# Editing a nanobody against the iron donor protein CyaY

The target was the iron donor protein CyaY from Tubulinosematidae.

Target sequence: MEKCNFNDSIKETLIKLYEKLFKSPFTSDIDLNNNVLTWKVANIGDYVFNKQSPTKQLWISSPISGPIKFDFVDCKFYNKKSDLFFKKYIRNELSSIKLRHNEK

Starting nanobody (the binder), numbered sequentially along the chain: QVQLQESGGGLVQAGGSLRLSCAASGRTNIIMVFGWFRQAPGKEREFVAAIAWSGGLTKYVDSVKGRFTISRDNSKNTVYLEMNSLKPEDTAVYYCGASQRLSLSSYRLTKADYWGQGTQVTVSS

Here is the predicted structure of the unmutated complex.
């Protein structure tokens, strides 16, 4: 029976996110240190993605949409209030960034 | 604690090739990035190439692009630098470095948490 746990899942999620965002044309800087991923987006601002062990959550500060927290549910990161999985959240944020870059 | 040991240096004529190896031992599971650096006499240590341990992302200094290739073998905890079309200006002591931080930005690539003792590469004209 396959098992997932929060610590391995969050680590894999942050590493995969680093790889995806490192390739993005909007990235001015990205760094993953001590379970904190900092993503600097050109002309928009800084994201922080932070592991929260006591609550088993992924905490995010977005310069576009503000703070959001994702719970670890069934091997995925999910926000019940907005009915969003983390992968969809990231797609939404990237779309918003693209729109803002096109406005300028 | 992580230990790094370079090998594969030597004397080679311009246009030739060498392959450097860096064997890692100890608590290697904490390492996120491996890199190669070099220091010529009287100069500061400079970044050459880096590889993210997961996913295989790489970064090279412009002067070696197309000539040098960094790679890794997970089963042996070993990182390689394949150097082709060597030039006299590539002459230096080559160091393997390792970092617990995942960053491939050029600012952070000059810093490492662990270092090897170095291996000499000499390219004669």
């Amino acid at each position: 029976m396959e098992k997932c746990n929060f610590n391995d899942s969050i680590k894999e999620t942050l590493i995969k996110l680093y790889e995806k965002l490192f390739k993005s044309p909007f990235t001015s800087d990205i760094d993953l240190n001590n379970n904190v991923l900092t993503w600097k987006v050109a002309n928009i601002g800084d994201y922080v993605f932070n592991k929260q062990s006591p609550t088993k959550q992924l905490w995010i500060s977005s310069p576009i949409s503000g703070p959001i927290k994702f719970d670890f549910v069934d091997c995925k990161f999910y926000n019940k209030k907005s009915d969003l999985f983390f992968k969809k959240y990231i797609r939404n944020e990237l779309s918003s960034i693209k729109l803002r870059h096109n406005e300028k | 604690q992580v230990q790094l040991q370079e090998s594969g240096g030597g004397l080679v004529q311009a246009g030739g090739s060498l392959r450097l190896s860096c064997a890692a031992s100890g608590r290697t599971n904490i390492i996120m990035v491996f890199g190669w650096f070099r220091q010529a006499p009287g100069k500061e240590r400079e970044f050459v190439a880096a590889i993210a341990w997961s996913g295989g992302l790489t970064k090279y200094v412009d002067s070696v692009k197309g000539r040098f290739t960094i790679s890794r073998d997970n089963s042996k905890n070993t990182v390689y630098l394949e150097m082709n079309s060597l030039k006299p200006e590539d002459t230096a002591v080559y160091y393997c470095g390792a970092s617990q931080r995942l960053s491939l930005s050029s600012y952070r690539l000059t810093k490492a948490d662990y270092w090897g003792q170095g291996t000499q590469v000499t390219v004669s004209s």

All structures and binding effects described here were computed, not measured.

## Step 1: Ala52→Thr

The binder's Ala52, in CDR2, had no steady target contact. Ala52→Thr made the binder stickier in the prediction and entered the running best. Threonine made no steady contact either, so the contacts did not explain the gain.

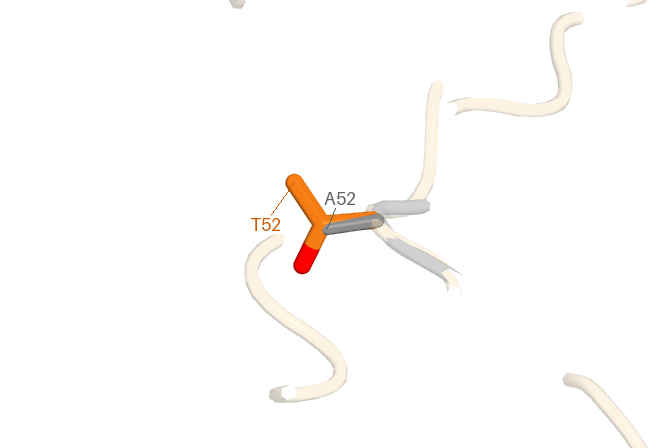
Ala52→Thr, with the old side chain gray and the new one orange; target residues, blue in these close-ups, are too distant to appear. Throughout, dashed lines are the polar contacts of just the one model drawn; the text counts only contacts that most of the models share.

## Step 2: Met32→Trp + Arg101→Lys + Leu102→Ser + Ser103→Asp

Met32, in CDR1, rested on target Ile15. In CDR3, Arg101 salt-bridged target Asp31, Leu102 lay against target Ile15, Tyr18 and Leu32, and Ser103 grazed the surface. Introducing these edits sharply lowered predicted affinity. No reliable pose emerged; losing leucine's hydrophobic contacts was one plausible cause.

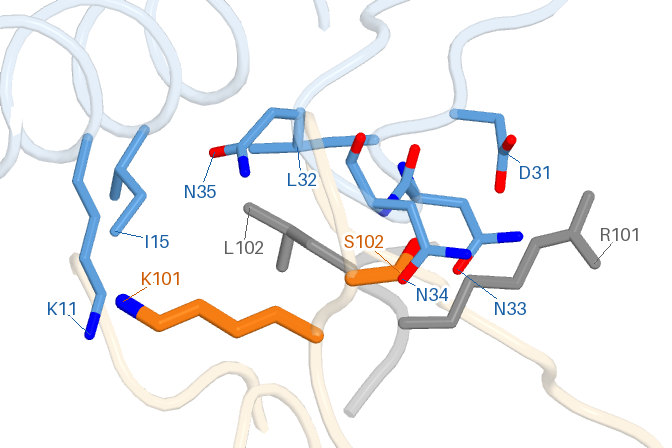
Leu102→Ser and Arg101→Lys, laid onto the earlier pose, near target Ile15, Asp31, Leu32 and Asn33.

## Step 3: Ser54→Tyr + Gly55→Thr + Leu104→Asn + Tyr107→Phe

Ser54 brushed target Ile15 and Glu19, and Gly55 made a backbone hydrogen bond to Glu19. Leu104 leaned on target Phe22, while Tyr107 skimmed target Asp29. The computed verdict was much worse binding. The model could not place this variant confidently, perhaps because polar asparagine made a poor partner for Phe22.

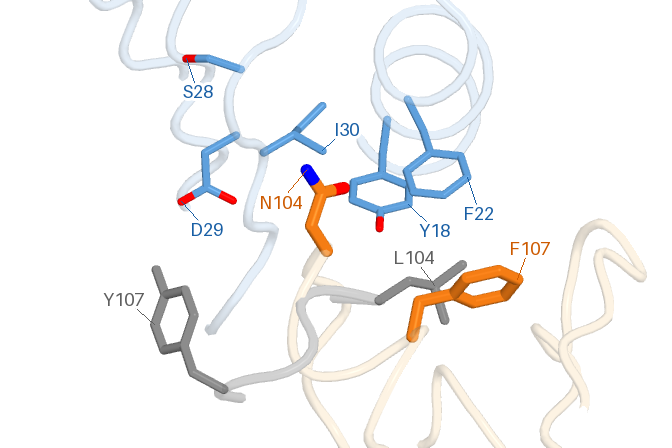
Leu104→Asn and Tyr107→Phe near target Tyr18, Phe22 and Asp29.

## Step 4: Leu57→Phe + Leu102→Phe + Leu104→Met + Arg108→Ile

The three leucines together covered target Ile15, Tyr18, Glu19, Phe22 and Leu32, and Arg108 paired with target Asp29 and Asp31. As a result of these edits, much predicted affinity was lost. With no trustworthy pose, altered hydrophobic shape and the missing charge both remained suspects.

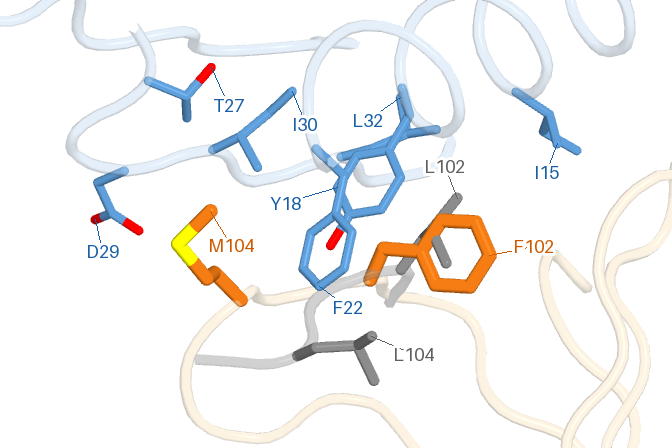
Leu102→Phe and Leu104→Met near target Tyr18, Phe22 and Leu32.

## Step 5: Thr28→Val + Trp53→Pro + Ser54→Thr + Ser105→Arg

Thr28 and Trp53 had no steady contacts; Ser54 lightly touched target Ile15 and Glu19, and Ser105 target Asp29. Given these edits, the binder was expected to bind better, and it became the running best.

Val28 grazed target Lys11, Pro53 settled on target Ile15, and Thr54 and Thr52 both hydrogen-bonded to target Glu19. Arg105 reached the backbone of target Phe22 and Thr27, and Met32 picked up target Leu32. These gains apparently outweighed the loss of three contacts: Gly55 with target Glu19, Leu102 with target Ile15, and Arg108's salt bridge with target Asp29. No edit could be credited alone.

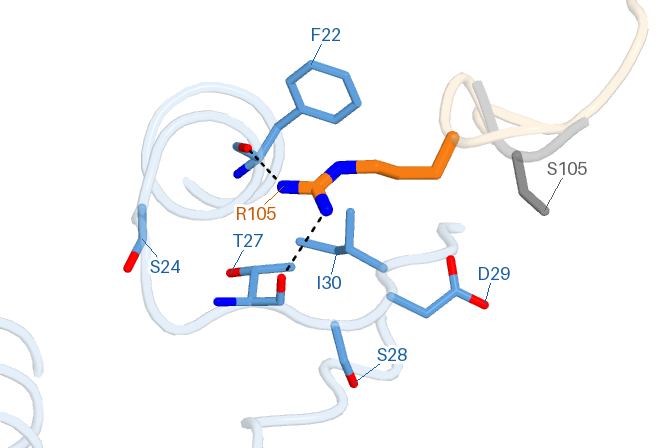
Ser105→Arg near target Phe22, Thr27, Ser28 and Asp29.

## Step 6: Asn29→Asp + Phe34→Thr + Ser106→Asn + Tyr107→Phe

Of these binder residues, only Asn29 held the target, through a backbone hydrogen bond to Lys11. The edits rendered the modelled binder stickier and were carried forward. Asp29 kept that bond, and the other three still made no steady contact. A negative charge near the lysine might have helped, but no new contact explained the gain.

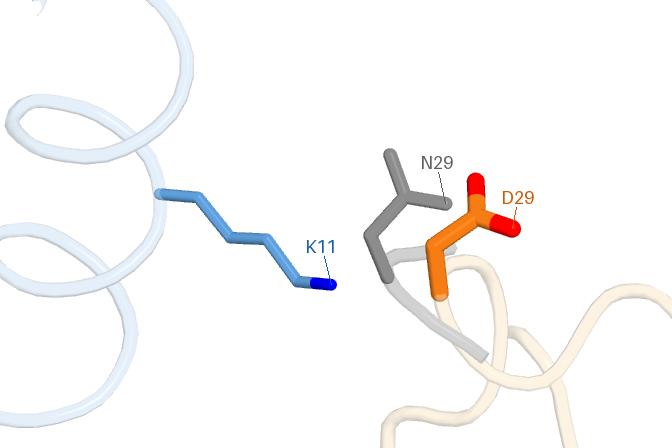
Asn29→Asp beside target Lys11.

## Step 7: Thr52→Ser + Thr54→Ser + Ser99→Asp + Asn106→Ser

Both threonines hydrogen-bonded to target Glu19, with Thr52 also packing against it; Ser99 and Asn106 had no steady contacts. These edits cut computed affinity steeply. The serines kept both hydrogen bonds, but the packing at 52 disappeared, as did Gly56's backbone bond to target Lys23. Threonine's methyl groups may have helped seat the loop.

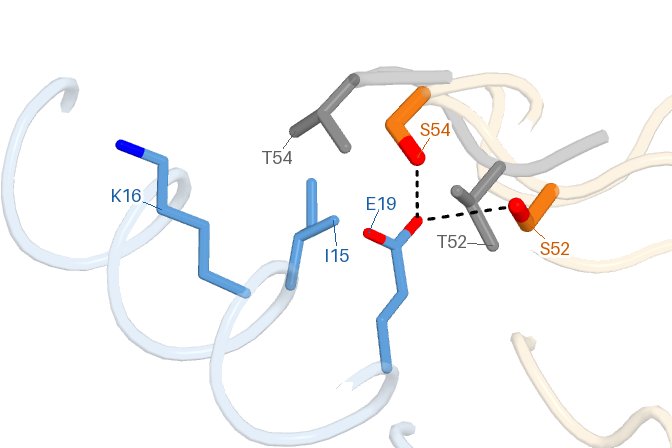
Thr54→Ser and Thr52→Ser near target Ile15, Lys16 and Glu19.

## Step 8: Gly55→Ser + Leu57→Phe + Arg101→Lys + Ser103→Asp

Gly55 skimmed target Glu19, and Leu57 nestled among target Tyr18, Glu19, Phe22 and Lys23. Arg101 paired with target Asp31, which Ser103 brushed. In short, binding was predicted to be far weaker.

Ser55 gained a hydrogen bond to Glu19, but Thr54 and Gly56 lost theirs to the target. Phe57 missed Tyr18, Lys101 formed no salt bridge, and Asp103 sat close to target Asp29 and Asp31, where it was probably repelled.

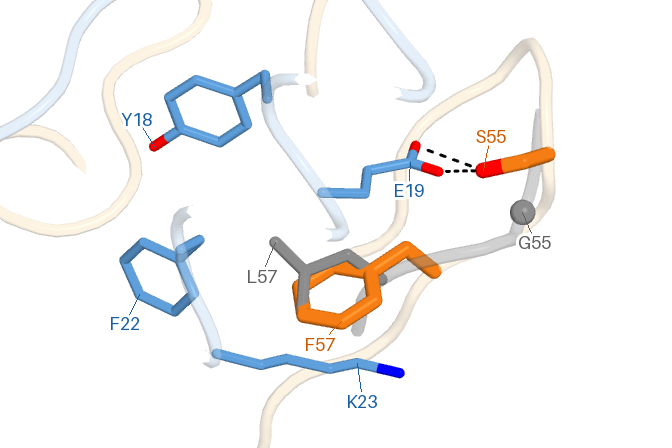
Leu57→Phe and Gly55→Ser near target Tyr18, Glu19, Phe22 and Lys23.

## Step 9: Leu57→Tyr + Arg101→Asn + Ser103→Ala + Arg105→Lys

Leu57 lay on the target helix, and Ser103 made only glancing contacts. Arg101 paired with target Asp31, while Arg105 by now bound target Asp29 and the backbone of Ser28. Predicted affinity fell heavily with these edits. No convincing pose remained, possibly because both arginines had gone from that acidic strand.

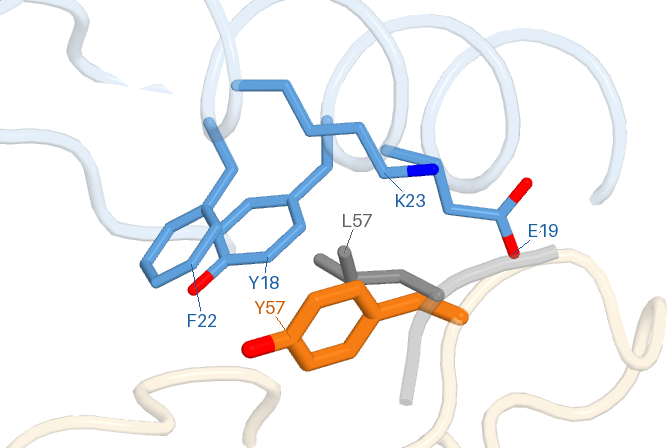
Leu57→Tyr near target Tyr18, Glu19, Phe22 and Lys23.

## Step 10: Ile31→Leu + Pro53→Arg + Thr54→Ser + Gln100→Thr

Pro53 rested on target Ile15 and Thr54 bonded to target Glu19; the other two had no steady contacts. So edited, the binder was expected to bind much worse. Arg53 and Ser54 preserved those contacts, but Gly56's backbone bond moved from target Lys23 to Glu19, and the bond to target Tyr18 passed from Leu104 to Ser103. Losing the rigid proline may have shifted the fit.

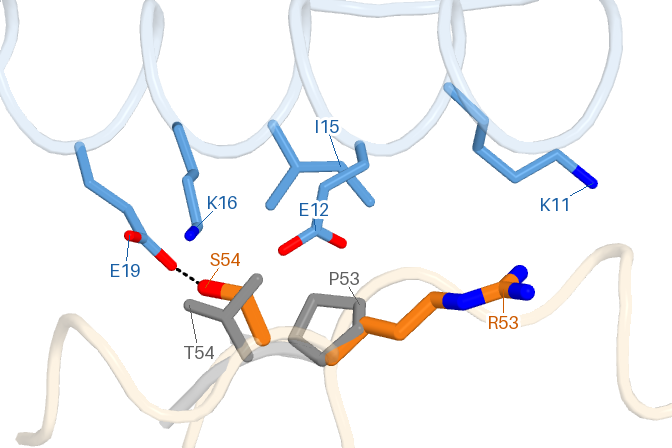
Thr54→Ser and Pro53→Arg near target Ile15, Lys16 and Glu19.

## Step 11: Gly55→Ile + Leu57→Ile + Leu102→Ile + Leu104→Tyr

Gly55 grazed target Glu19, and the three leucines surrounded target Tyr18, also reaching Phe22 and Leu32. The edits left the binder far less sticky in the model. Its pose was uncertain, suggesting that hydrophobic residues of a different shape could not simply stand in here.

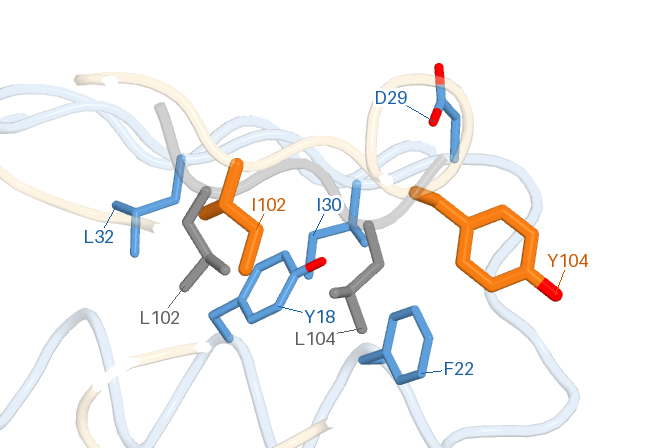
Leu104→Tyr and Leu102→Ile near target Tyr18, Phe22 and Leu32.

## Step 12: Val28→Thr + Met32→Leu + Pro53→Arg + Gly56→Val

Val28 had no steady contact by this point. Met32 and Pro53 shared target Ile15, Met32 also touched target Leu32, and Gly56 bonded to target Lys23. Introducing the edits greatly reduced predicted affinity.

Leu32 in the binder kept methionine's contacts, and binder Asp29 traded its backbone bond to target Lys11 for a salt bridge. However, Arg53 only skimmed Ile15, and Val56 leaned on target Glu19 instead of bonding to Lys23, so a disturbed CDR2 seemed the likelier cause.

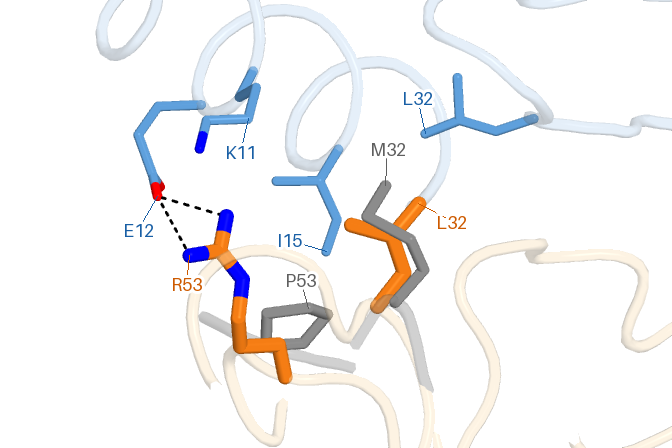
Met32→Leu and Pro53→Arg near target Lys11, Ile15 and Leu32.

## Step 13: Asp29→Gly + Leu57→Asp + Lys59→Asp + Ser103→Asp

The binder's Asp29 bonded to target Lys11, Leu57 and Lys59 both lay on target Phe22, and Ser103 brushed target Tyr18 and Asp31. The prediction was much worse binding. Gly29 kept the backbone bond and Asp57 gained a salt bridge to target Lys23, but neither 57 nor 59 covered Phe22 any longer. Asp103 again faced two target aspartates, probably adding repulsion to lost packing.

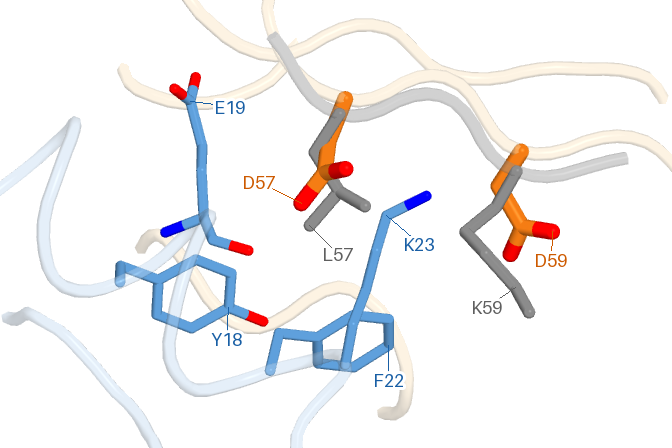
Leu57→Asp and Lys59→Asp near target Tyr18, Phe22 and Lys23.

## Step 14: Ile30→Leu + Thr54→Asp + Gly56→Met + Ser103→Thr

Thr54 and Gly56 hydrogen-bonded to target Glu19 and Lys23 respectively, while binder Ile30 and Ser103 touched the target only lightly. The edits cost a great deal of computed affinity. Both bonds vanished, and Asp54 put a negative charge beside Glu19. New CDR1 contacts with target Lys11 and Asn34 apparently could not compensate.

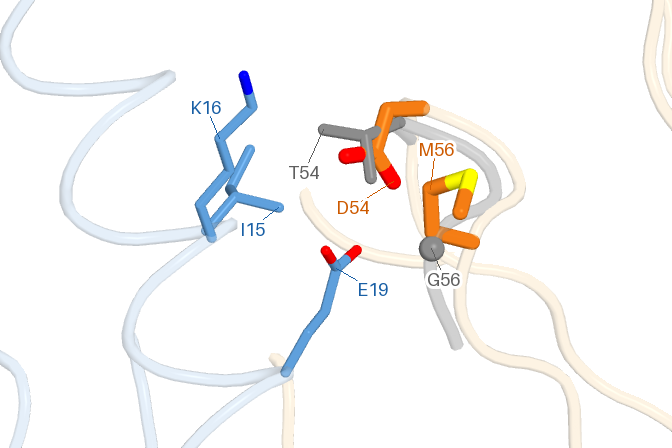
Thr54→Asp and Gly56→Met near target Ile15, Lys16 and Glu19.

## Step 15: Asp29→Asn + Thr52→Val + Pro53→Val + Leu104→Trp

Binder Asp29 held target Lys11, Thr52 held target Glu19, Pro53 rested on target Ile15, and Leu104 lay against target Tyr18 and Phe22. With these edits, the binder was expected to bind far worse.

Asn29 kept its bond, but both valines made only glancing contacts, and Val52 lacked the hydroxyl for Glu19. Trp104 left Tyr18, spreading over target Phe22, Thr27, Asp29 and Ile30 and bonding to the last one's backbone. That broader footprint seemingly did not repay the losses.

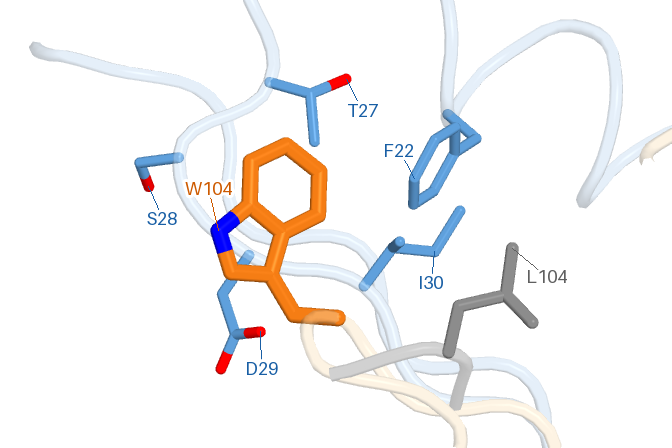
Leu104→Trp, with the old binder laid onto the new pose, near target Phe22, Thr27, Asp29 and Ile30.

## Step 16: Val28→Thr + Ile31→Leu + Ser99→Ala + Thr110→Glu

None of these binder residues had a steady target contact. The edits made the binder much less sticky in the prediction. Leu31 moved onto target Lys11 and Ile15, while Met32 lost target Ile15 and Leu32, and Gly56 lost target Lys23. The new leucine may have displaced the methionine.

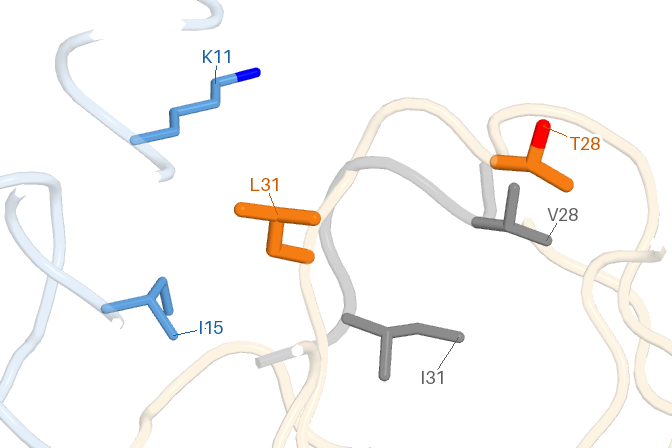
Ile31→Leu and Val28→Thr near target Lys11 and Ile15.

## Step 17: Leu102→Thr

Leu102 packed against target Tyr18 and Leu32 and shared a backbone-to-backbone hydrogen bond with Leu32. This one edit lowered predicted affinity drastically. Thr102 only grazed Leu32, with both the packing and the bond gone. Leucine's longer nonpolar side chain probably held the loop close enough for the backbones to pair.

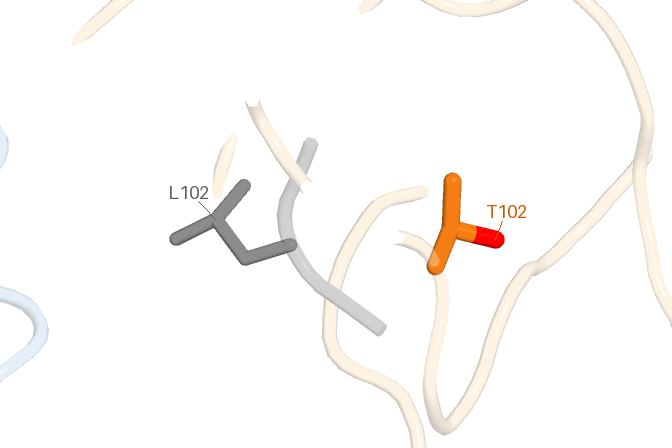
Leu102→Thr, with the old binder laid onto the new pose and no target residue near enough to draw.

## Step 18: Leu104→Ser

Leu104 lay against target Tyr18 and Phe22, its backbone bonding to Tyr18. The predicted outcome was far weaker binding. Ser104 gave up these contacts for a backbone bond to target Ile30; Phe107 moved onto Phe22, and Gly56 lost target Lys23. Serine was presumably too small and polar to cover the two rings.

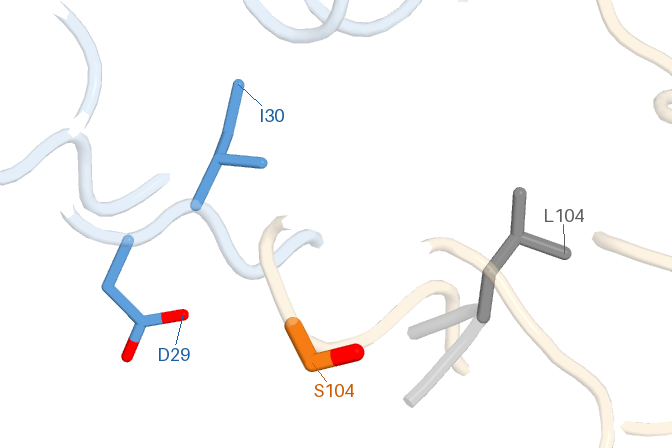
Leu104→Ser near target Asp29 and Ile30.

## Step 19: Asp29→Ile + Ile30→Asp + Thr54→Ser + Leu57→Ile

The binder's Asp29 bonded to target Lys11, which its Ile30 brushed; Thr54 and Leu57 gripped the target helix around Glu19. Modelled affinity dropped sharply as a result of the edits. Ile29 lost Lys11, Ser54 held Glu19 only by a backbone bond, and Ile57 missed target Tyr18 and Lys23. Met32 also lost its packing, suggesting that both CDR1 and CDR2 had loosened.

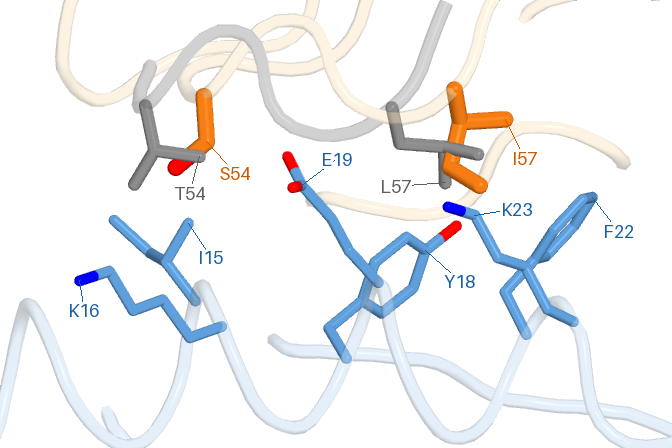
Leu57→Ile and Thr54→Ser near target Tyr18, Glu19, Phe22 and Lys23.

## The final design

The best design overall came from step 6 and carried the edits of steps 1, 5 and 6. It had a confidently modelled interface and was predicted to bind far better than the starting nanobody.

Final sequence: QVQLQESGGGLVQAGGSLRLSCAASGRVDIIMVTGWFRQAPGKEREFVAAITPTGGLTKYVDSVKGRFTISRDNSKNTVYLEMNSLKPEDTAVYYCGASQRLSLRNFRLTKADYWGQGTQVTVSS

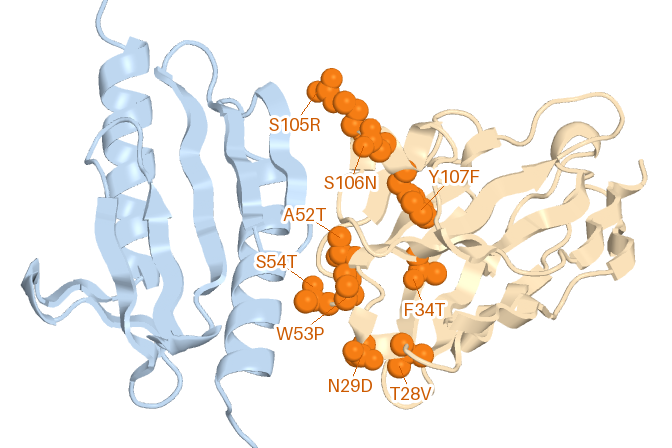
The final complex, with the target pale blue, the binder pale orange and the side chains changed from the start as orange spheres.

## What this target wants from a binder

The predictions favored leucines over the patch formed by target Tyr18, Phe22 and Leu32. The evidence was firmest for binder Leu102 and Leu104, where single polar replacements were very costly. Leu57 and Met32 extended the hydrophobic cover, though they were only changed alongside other residues.

Along the target helix, the favored CDR2 offered threonines at 52 and 54 to Glu19, a compact proline at 53 to Ile15, and glycine at 56, whose backbone bonded to Lys23. The target's acidic strand suited arginines, with binder Arg101 on Asp31 and Arg105 on Asp29. At the edge, binder position 29 held target Lys11 through a backbone bond.

The predictions disfavored variants with an acidic residue at binder 54 or 103, next to target carboxylates, and those that exchanged the three leucines even for other hydrophobic residues. Most of these preferences were inferred from combined edits, but a new salt bridge or hydrogen bond never rescued a variant that had given up the central packing.